An antibody Fv against an Iodobacter chemoreceptor zinc-binding protein

The starting design is an antibody Fv that sits on a mostly helical face of a chemoreceptor zinc-binding domain-containing protein from Iodobacter. All structures and binding outcomes here come from computational prediction, with nothing measured at the bench.

Target: MGIFSYFFGKEKSKIDTYEPWELGLDLDAAINAHQNWKNRLELYLSENSTENLDPDIISCDDKCDLGKWIYSDKTSSIRSTEQYKTLLAAHKKFHYSAGNVVILSRLGKKEQANSAFENEYKLISEKVVFILDSMKRHTSF

Starting design: VH: EVKLVESGEGLVKPGGSLKLSCAASGFDFSKSVMSWVRQTPEKRLDWVAYIIPFGGLSYYADTVKGRFTISRDNARNTLYLQMSSLKSEDTAMYYCTRELYEGKTSGLDVWGTGTTVTVSS VL: DIVMTQSQKFMSTSVGDRVSVTCKASQNVGSYLAWYQQKSGQSPKVVIYSASTRHSGVPDRFTGSGSGTDFTLTISNVQSEDLAEYFCHQYYSSTDTFGGGTKLEIK

Predicted structure:
């Protein structure tokens, strides 16, 4: 959260002064991994990919490195913060929207898959990246 | 055994409301694409709506858009159809169905037994 | 909406015969087509999907063919249990549509 850096600048309490990277999260890697998913889905929808994307795996928000960190013991001290709750909700929605794009494509609903990609997936993907970039820069959401 | 059982049948007046339910068993409902399809008294099959498993993203036939709401409760393995502003042309047997999406198919591979909705004055 | 036309409402045949049920789409639906069988008093059951792929447990005598706008469900060596109504279904467009059905009667 940008709020962590906001609190952290005061050096008033050890309990209130921690940063996401101090909790074991590589923010640059997390941002890059989630941006790469956009390109993978674009190729999948354009049928320029030989990848067999499994929507049951993709929709799980606990398999990627960010998801593993979110649900790890390393985050226990920040789980009541609005920044953590916002990230958790957005990240879960990101995985759901990615899985749904693949499902719609497998159903033969190409127009609906493209619409879900353009109107849901892209928006939530941008929000996740914005949240992570804000944490990296200590900016509020 | 894969099974779908609809309920909520009723006789309603035009303009009325009714909620249908579909109890699912024998498969992972939380990962399944679910649909409502209706069969009119003339035996015509009309697709009504479908809902994909993650986040409740749903799609509707133009004839029911704005009047019907498809929803799911994954904890109860239950699919719903909330119908409002009912018209006589909504009279049909309503089937709950599962859409197959393995490979590039949209076959409705499991159908419930159906539940009857009658809309008349 | 894509209109699916099954021009024959009724077809009569005998056990052992070969019969073909046709379905015509008002525009190109590729191979995004399924066939359903509905016996009297029962729910529909999928027979063919992707125009030509038999669903699990469907006998070899059922064959789907065609692509684009013209589709055929062929039943060879017709059996008495094949007495049913047959519906085609396109799932190419954002709105699914069904044919009007063809009732197969066995003499």
């Amino acid at each position: 959260m940008g709020i962590f850096s906001y609190f952290f600048g005061k050096e008033k309490s050890k309990i209130d002064t921690y940063e996401p990277w101090e909790l074991g999260l590589d923010l640059d890697a997390a941002i890059n991994a989630h941006q790469n998913w956009k390109n993978r889905l674009e190729l999948y929808l354009s049928e320029n990919s030989t990848e067999n994307l499994d929507p049951d795996i993709i929709s799980c928000d606990d398999k990627c490195d960010l998801g593993k960190w979110i649900y790890s013991d390393k985050t226990s001290s920040i789980r009541s913060t609005e920044q953590y709750k916002t990230l958790l909700a957005a990240h879960k929605k990101f995985h759901y929207s990615a899985g749904n794009v693949v499902i719609l494509s497998r159903l033969g609903k190409k127009e609906q898959a493209n619409s879900a990609f353009e109107n849901e997936y892209k928006l939530i993907s941008e929000k996740v990246v914005f949240i992570l970039d804000s944490m990296k820069r200590h900016t509020s959401f | 055994e894969v099974k779908l059982v609809e309920s909520g049948e009723g006789l309603v007046k035009p303009g009325g409301s009714l909620k249908l339910s579909c109890a699912a068993s024998g498969f992972d409902f939380s990962k399944s694409v679910m649909s409502w399809v209706r069969q009119t008294p003339e035996k015509r099959l009309d697709w009504v709506a479908y809902i994909i498993p993650f986040g409740g993203l749903s799609y509707y036939a133009d004839t029911v858009k704005g009047r019907f709401t498809i929803s799911r409760d994954n904890a109860r393995n239950t699919l719903y159809l909330q119908m409002s502003s009912l018209k006589s042309e909504d009279t049909a047997m309503y089937y709950c169905t599962r859409e197959l999406y393995e490979g590039k198919t949209s076959g409705l591979d499991v159908w419930g037994t159906g539940t009857t909705v009658t809309v008349s004055s | 909406d894509i209109v699916m036309t099954q021009s024959q409402k009724f077809m009569s045949t005998s056990v052992g015969d070969r019969v073909s049920v046709t379905c015509k789409a008002s525009q190109n639906v590729g191979s995004y087509l399924a066939w359903y069988q509905q016996k009297s008093g029962q729910s529909p059951k999928v027979v063919i999907y992707s125009a030509s792929t038999r669903h699990s447990g469907v006998p070899d005598r059922f064959t789907g063919s065609g692509s684009g706008t013209d589709f055929t469900l062929t039943i060879s060596n017709v059996q008495s249990e094949d007495l049913a109504e047959y519906f085609c279904h396109q799932y190419y467009s954002s709105t699914d549509t069904f044919g009007g059905g063809t009732k197969l009667e066995i003499k």

Numbering is sequential along each chain. Heavy CDR-H2 lies along a helix, with heavy I52 against target N100 and L104, and heavy F54 among target S59, Y96, N100 and I103. From CDR-H3, heavy Y101 reaches target D56, while light CDR-L3 meets target K109 and Q112. Each new design is built on, and compared with, the best so far, the incumbent.

The first design carries heavy Y50→F and Y101→I, and is predicted to underperform the incumbent. Heavy Y50 and Y101 hydrogen-bond to target Q112 and D56, respectively. Neither new side chain can do that, which may explain why the design finds no reliable pose.

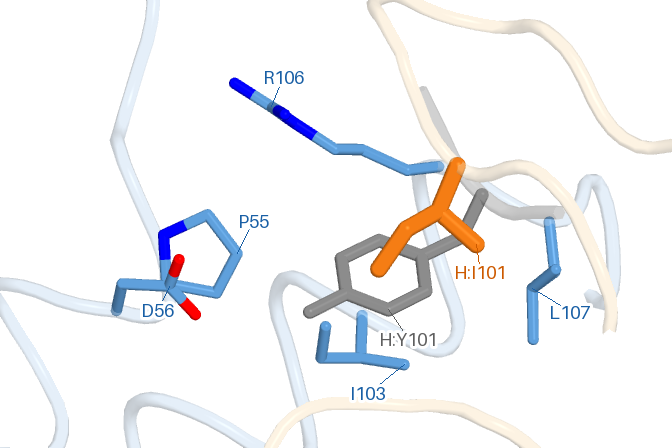
Heavy Y101→I near target D56, I103 and R106, with the old side chain gray, the new one orange and target residues blue. Only one of the repeated predictions is pictured each time, with dashes for its possible hydrogen bonds; the text goes by what most predictions agree on, which may be fewer bonds.

With heavy G55→H and K104→Q, modelled binding is looser. Heavy G55 only grazes target Y96, while heavy K104 forms a salt bridge with target E47. Added bulk or lost charge could be responsible, but the new pose is too uncertain to tell.

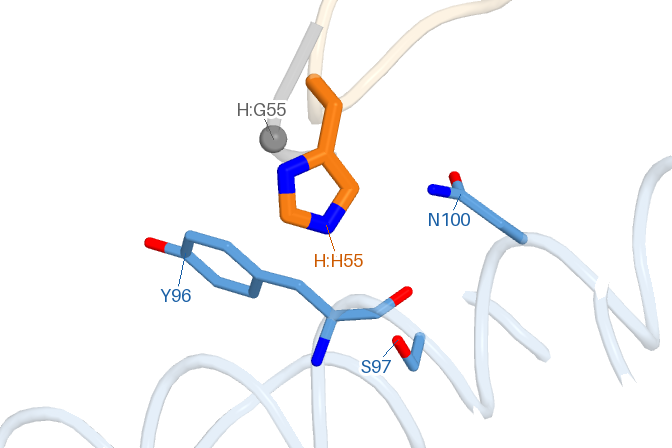
Heavy G55→H near target Y96, S97 and N100.

Light D96→W yields a far looser binder in the prediction. The aspartate pairs with target K109, and the mutant has no dependable placement. A bulky, neutral ring is presumably a poor partner for that lysine.

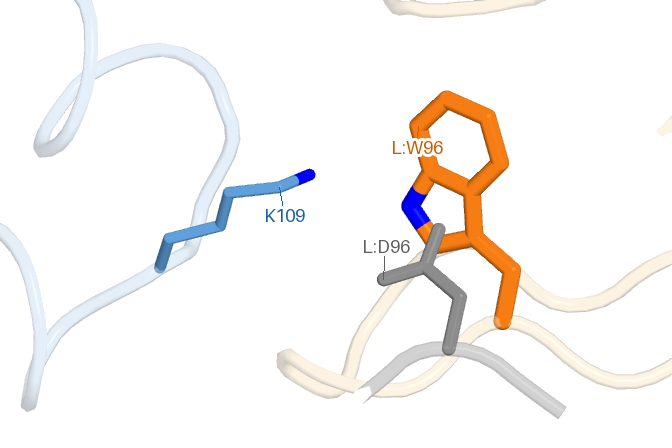
Light D96→W beside target K109.

The heavy F54→T, light S94→L mutant looks like a large step backward in computed binding. Threonine cannot cover the patch that the ring spans, and light S94 normally rests on target Q112 with a backbone hydrogen bond. Without a trustworthy pose, I cannot separate the two effects.

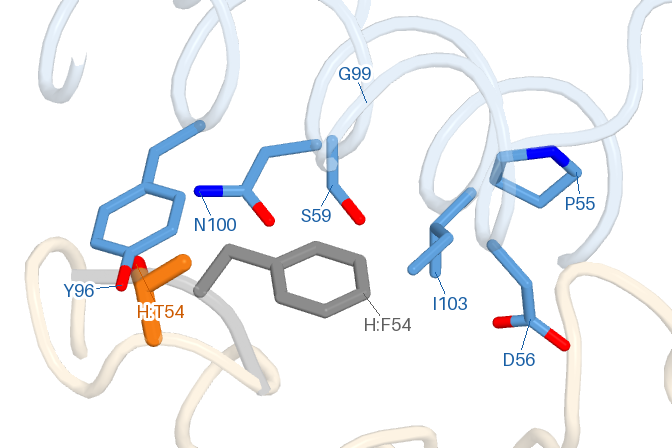
Heavy F54→T, laid onto the earlier design's pose, near target S59, Y96, N100 and I103.

The design with heavy T105→K and S106→D is a weaker predicted hit. In the incumbent, these CDR-H3 residues brush target R106 and lean on target L107, respectively. New charges may sit badly beside an arginine and a leucine, though no clear pose emerges.

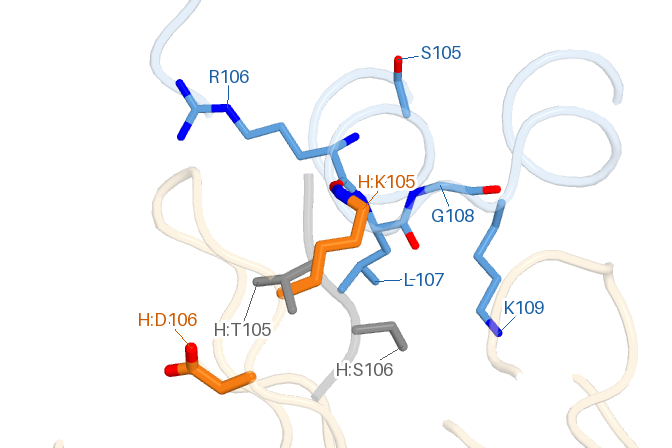
Heavy T105→K and S106→D near target R106, L107 and K109.

Next comes light S94→R, which is predicted to outperform the incumbent and is carried forward. The serine's hold on target Q112 disappears, and the arginine finds no steady partner, so the local contacts do not explain the gain. Elsewhere, heavy Y101 gains a backbone hydrogen bond to target R106, and heavy T105 replaces it against target L107.

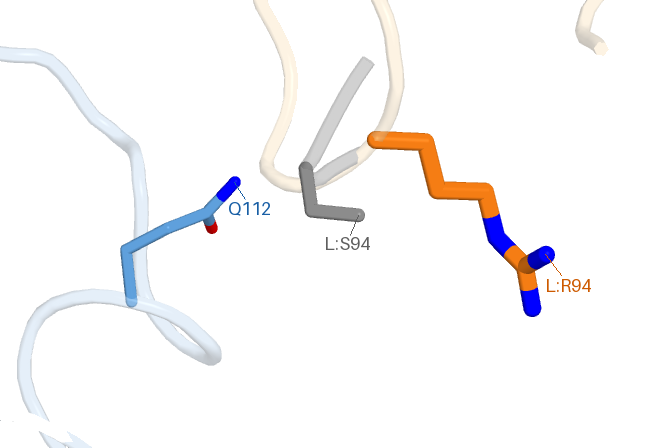
Light S94→R beside target Q112.

With heavy I52→N and T105→A, the Fv is expected to bind far more loosely. Asparagine puts a polar group where isoleucine covers target L104, and alanine trims the side chain touching target L107. Lost hydrophobic packing is plausible, but the mutant's placement is unresolved.

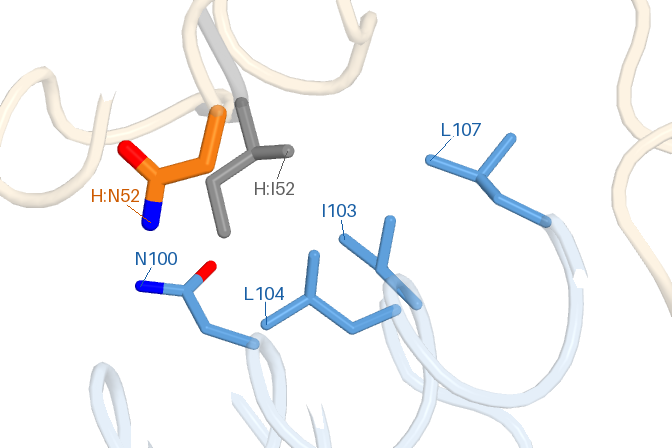
Heavy I52→N, laid onto the earlier design's pose, near target N100, I103 and L104.

Heavy F54→W yields a much looser modelled binder. The larger ring keeps most of the old contacts and reaches target P55 and G99, but heavy Y101 loses its hydrogen bond to target D56 and its packing against target P55 and I103. The tryptophan seems to crowd out its neighbour.

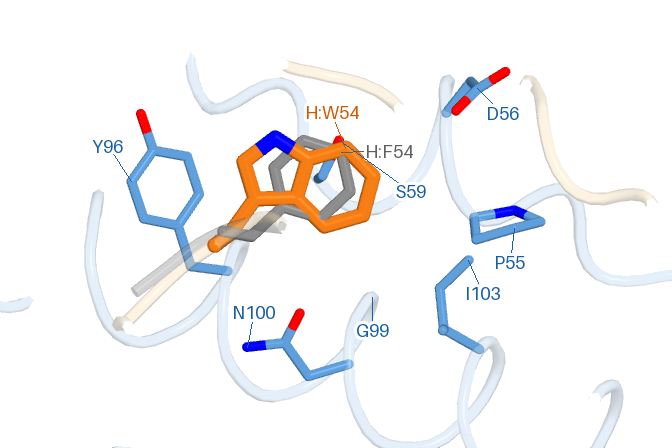
Heavy F54→W among target P55, S59, Y96, G99 and I103.

The heavy Y101→R mutant looks like a step backward in the prediction. Arginine makes a salt bridge with target D56 but gives up the tyrosine's packing against target P55, I103 and R106. An ion pair apparently cannot replace a well-seated ring.

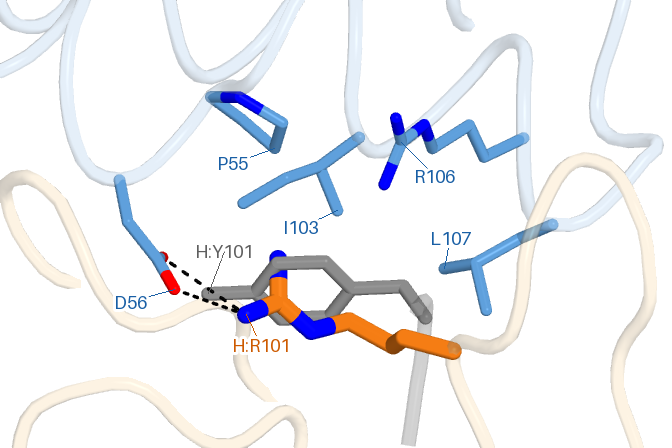
Heavy Y101→R near target P55, D56, I103 and R106.

The design with heavy T105→Y is a weaker computed hit. Threonine nestles against target L107, whereas tyrosine only skims target R106 and L107. Heavy E102 also ends up near target D56, where the like charges may repel.

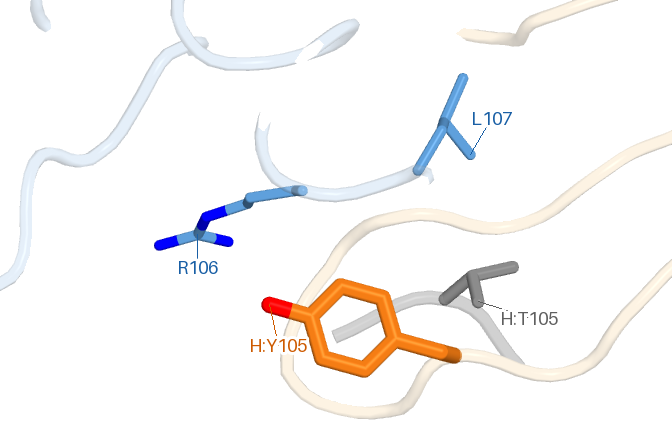
Heavy T105→Y beside target R106 and L107.

Carrying heavy I52→L and F54→Y, the next design is predicted to outperform the incumbent, and replaces it. Leucine keeps target N100 and L104 and adds target I103. Tyrosine preserves the ring's packing while hydrogen-bonding to target D56 and S59, as a hydroxyl can at the polar rim of a hydrophobic patch. Either mutation, or both, could supply the gain.

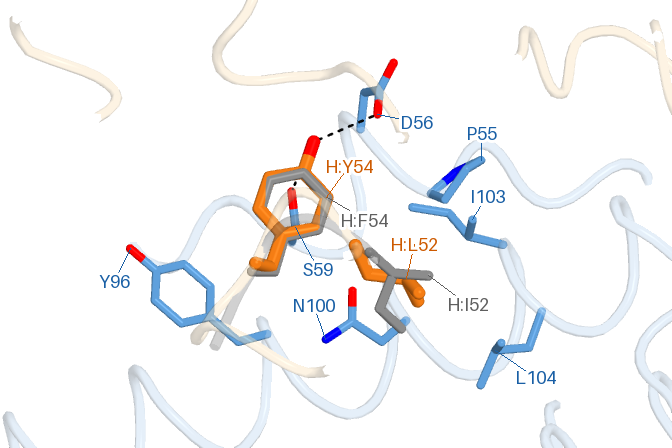
Heavy I52→L and F54→Y with target D56, S59, N100, I103 and L104.

With heavy V33→T and light Y91→N, predicted binding is far looser. Both positions keep their contacts, the first packing against target L107 and the second making a backbone hydrogen bond to target K109. The damage may be indirect, since heavy Y101 loses its hydrogen bonds to target D56 and R106.

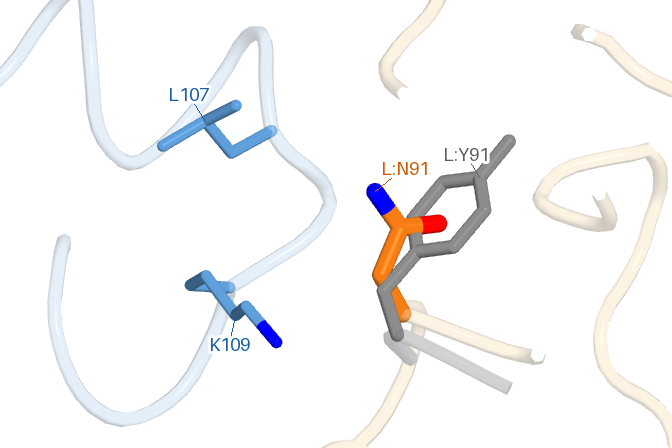
Light Y91→N near target L107 and K109.

Heavy G55→L with light R94→N yields a looser binder in the model. Leucine settles against target Y96 and S97, where glycine hardly reaches, and asparagine touches target Q112, as the arginine does in this incumbent. However, heavy Y54 loses its hydrogen bond to target D56 and its contact with target I103, which may outweigh the new packing.

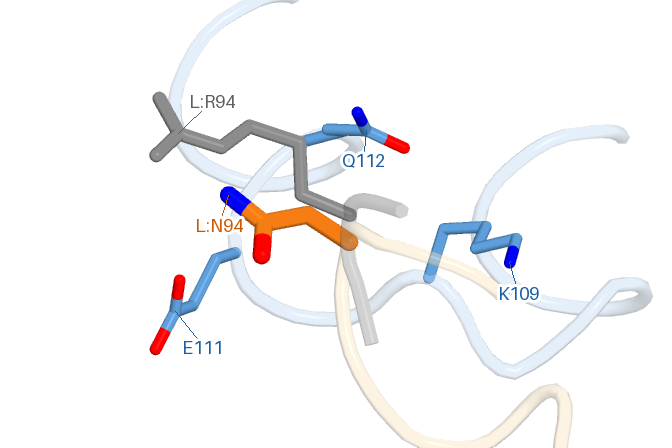
Light R94→N near target K109, E111 and Q112.

The heavy G55→L and G103→P mutant looks like an improvement in predicted binding, and becomes the incumbent. Where the glycines make only glancing contact, leucine now covers target Y96, S97, N100 and E120, and proline rests on target R106, perhaps also stiffening CDR-H3. The same leucine appears in a loser and a winner, so its partner mutation seems to matter, and its own contribution is unknown.

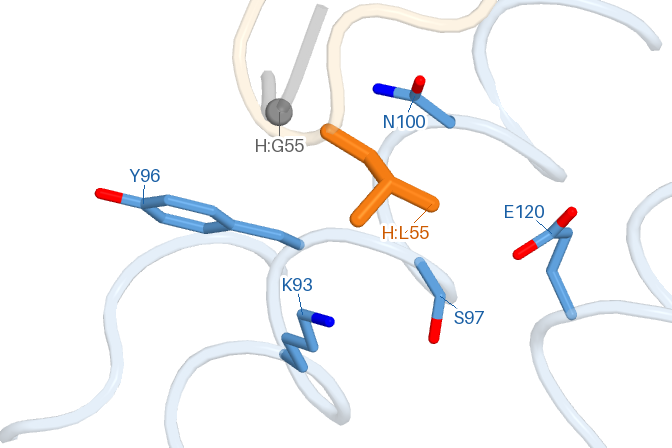
Heavy G55→L among target Y96, S97, N100 and E120.

The design with heavy Y101→D is a weaker predicted hit. Aspartate forms a salt bridge with target R106 but abandons the hydrogen bond to target D56 and the packing against target P55, I103 and L107. As with arginine, charge seems a poor trade for the ring.

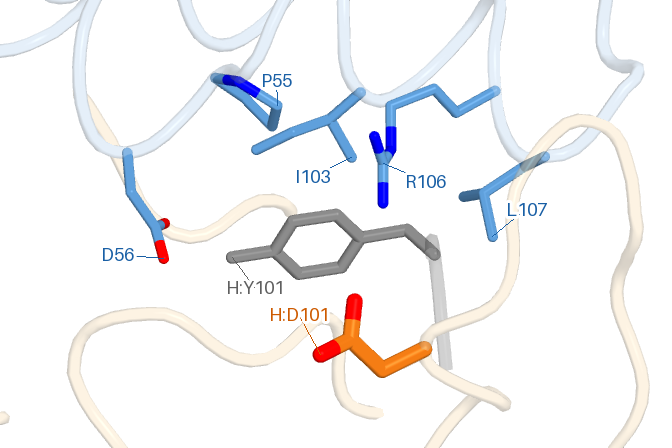
Heavy Y101→D near target D56, I103, R106 and L107.

A design carrying heavy P53→R and light R94→P is predicted to underperform the incumbent by a wide margin. Heavy R53 gains a salt bridge with target D56 but loses the backbone hydrogen bond to target N100. Light P94 still touches target E111, without the salt bridge that arginine makes there in the incumbent. Heavy Y101 and light Y91 also lose hydrogen bonds, suggesting a broader disturbance.

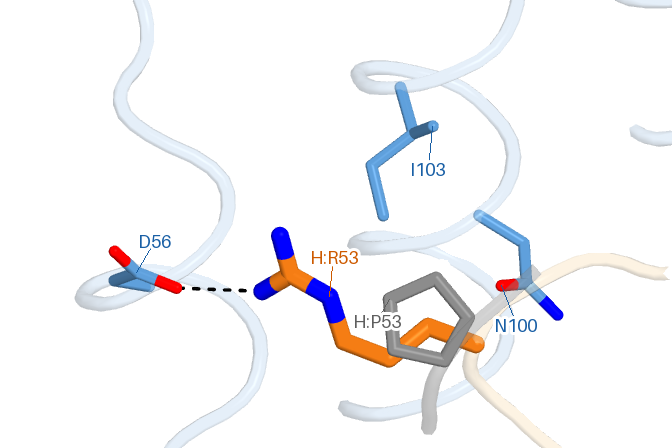
Heavy P53→R near target D56, N100 and I103.

The best design overall carries heavy I52→L, F54→Y, G55→L and G103→P with light S94→R. Its interface is modelled with confidence, and it is predicted to bind far better than the start.

Final design: VH: EVKLVESGEGLVKPGGSLKLSCAASGFDFSKSVMSWVRQTPEKRLDWVAYILPYLGLSYYADTVKGRFTISRDNARNTLYLQMSSLKSEDTAMYYCTRELYEPKTSGLDVWGTGTTVTVSS VL: DIVMTQSQKFMSTSVGDRVSVTCKASQNVGSYLAWYQQKSGQSPKVVIYSASTRHSGVPDRFTGSGSGTDFTLTISNVQSEDLAEYFCHQYYSRTDTFGGGTKLEIK

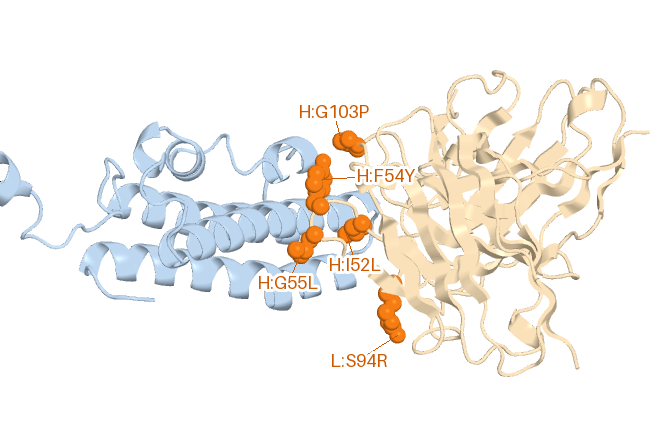
The whole final complex, with the target pale blue, the binder pale orange and side chains that differ from the start as orange spheres.

For this target, the predictions favor nonpolar cover along the helix from target Y96 to L107, supplied by heavy V33, L52, P53, L55 and P103. They favor tyrosines at heavy 54 and 101, whose rings pack against target I103 while they hydrogen-bond to target D56. On the light chain they favor complementary charges, with aspartate at 96 facing target K109 and arginine at 94 near target E111. Several of these preferences rest on paired mutations. The changes they argue against are oversized rings at heavy 54 or 105, either charge at heavy 101, probably polar replacements within the hydrophobic patch, and anything that pulls the two tyrosines away from target D56.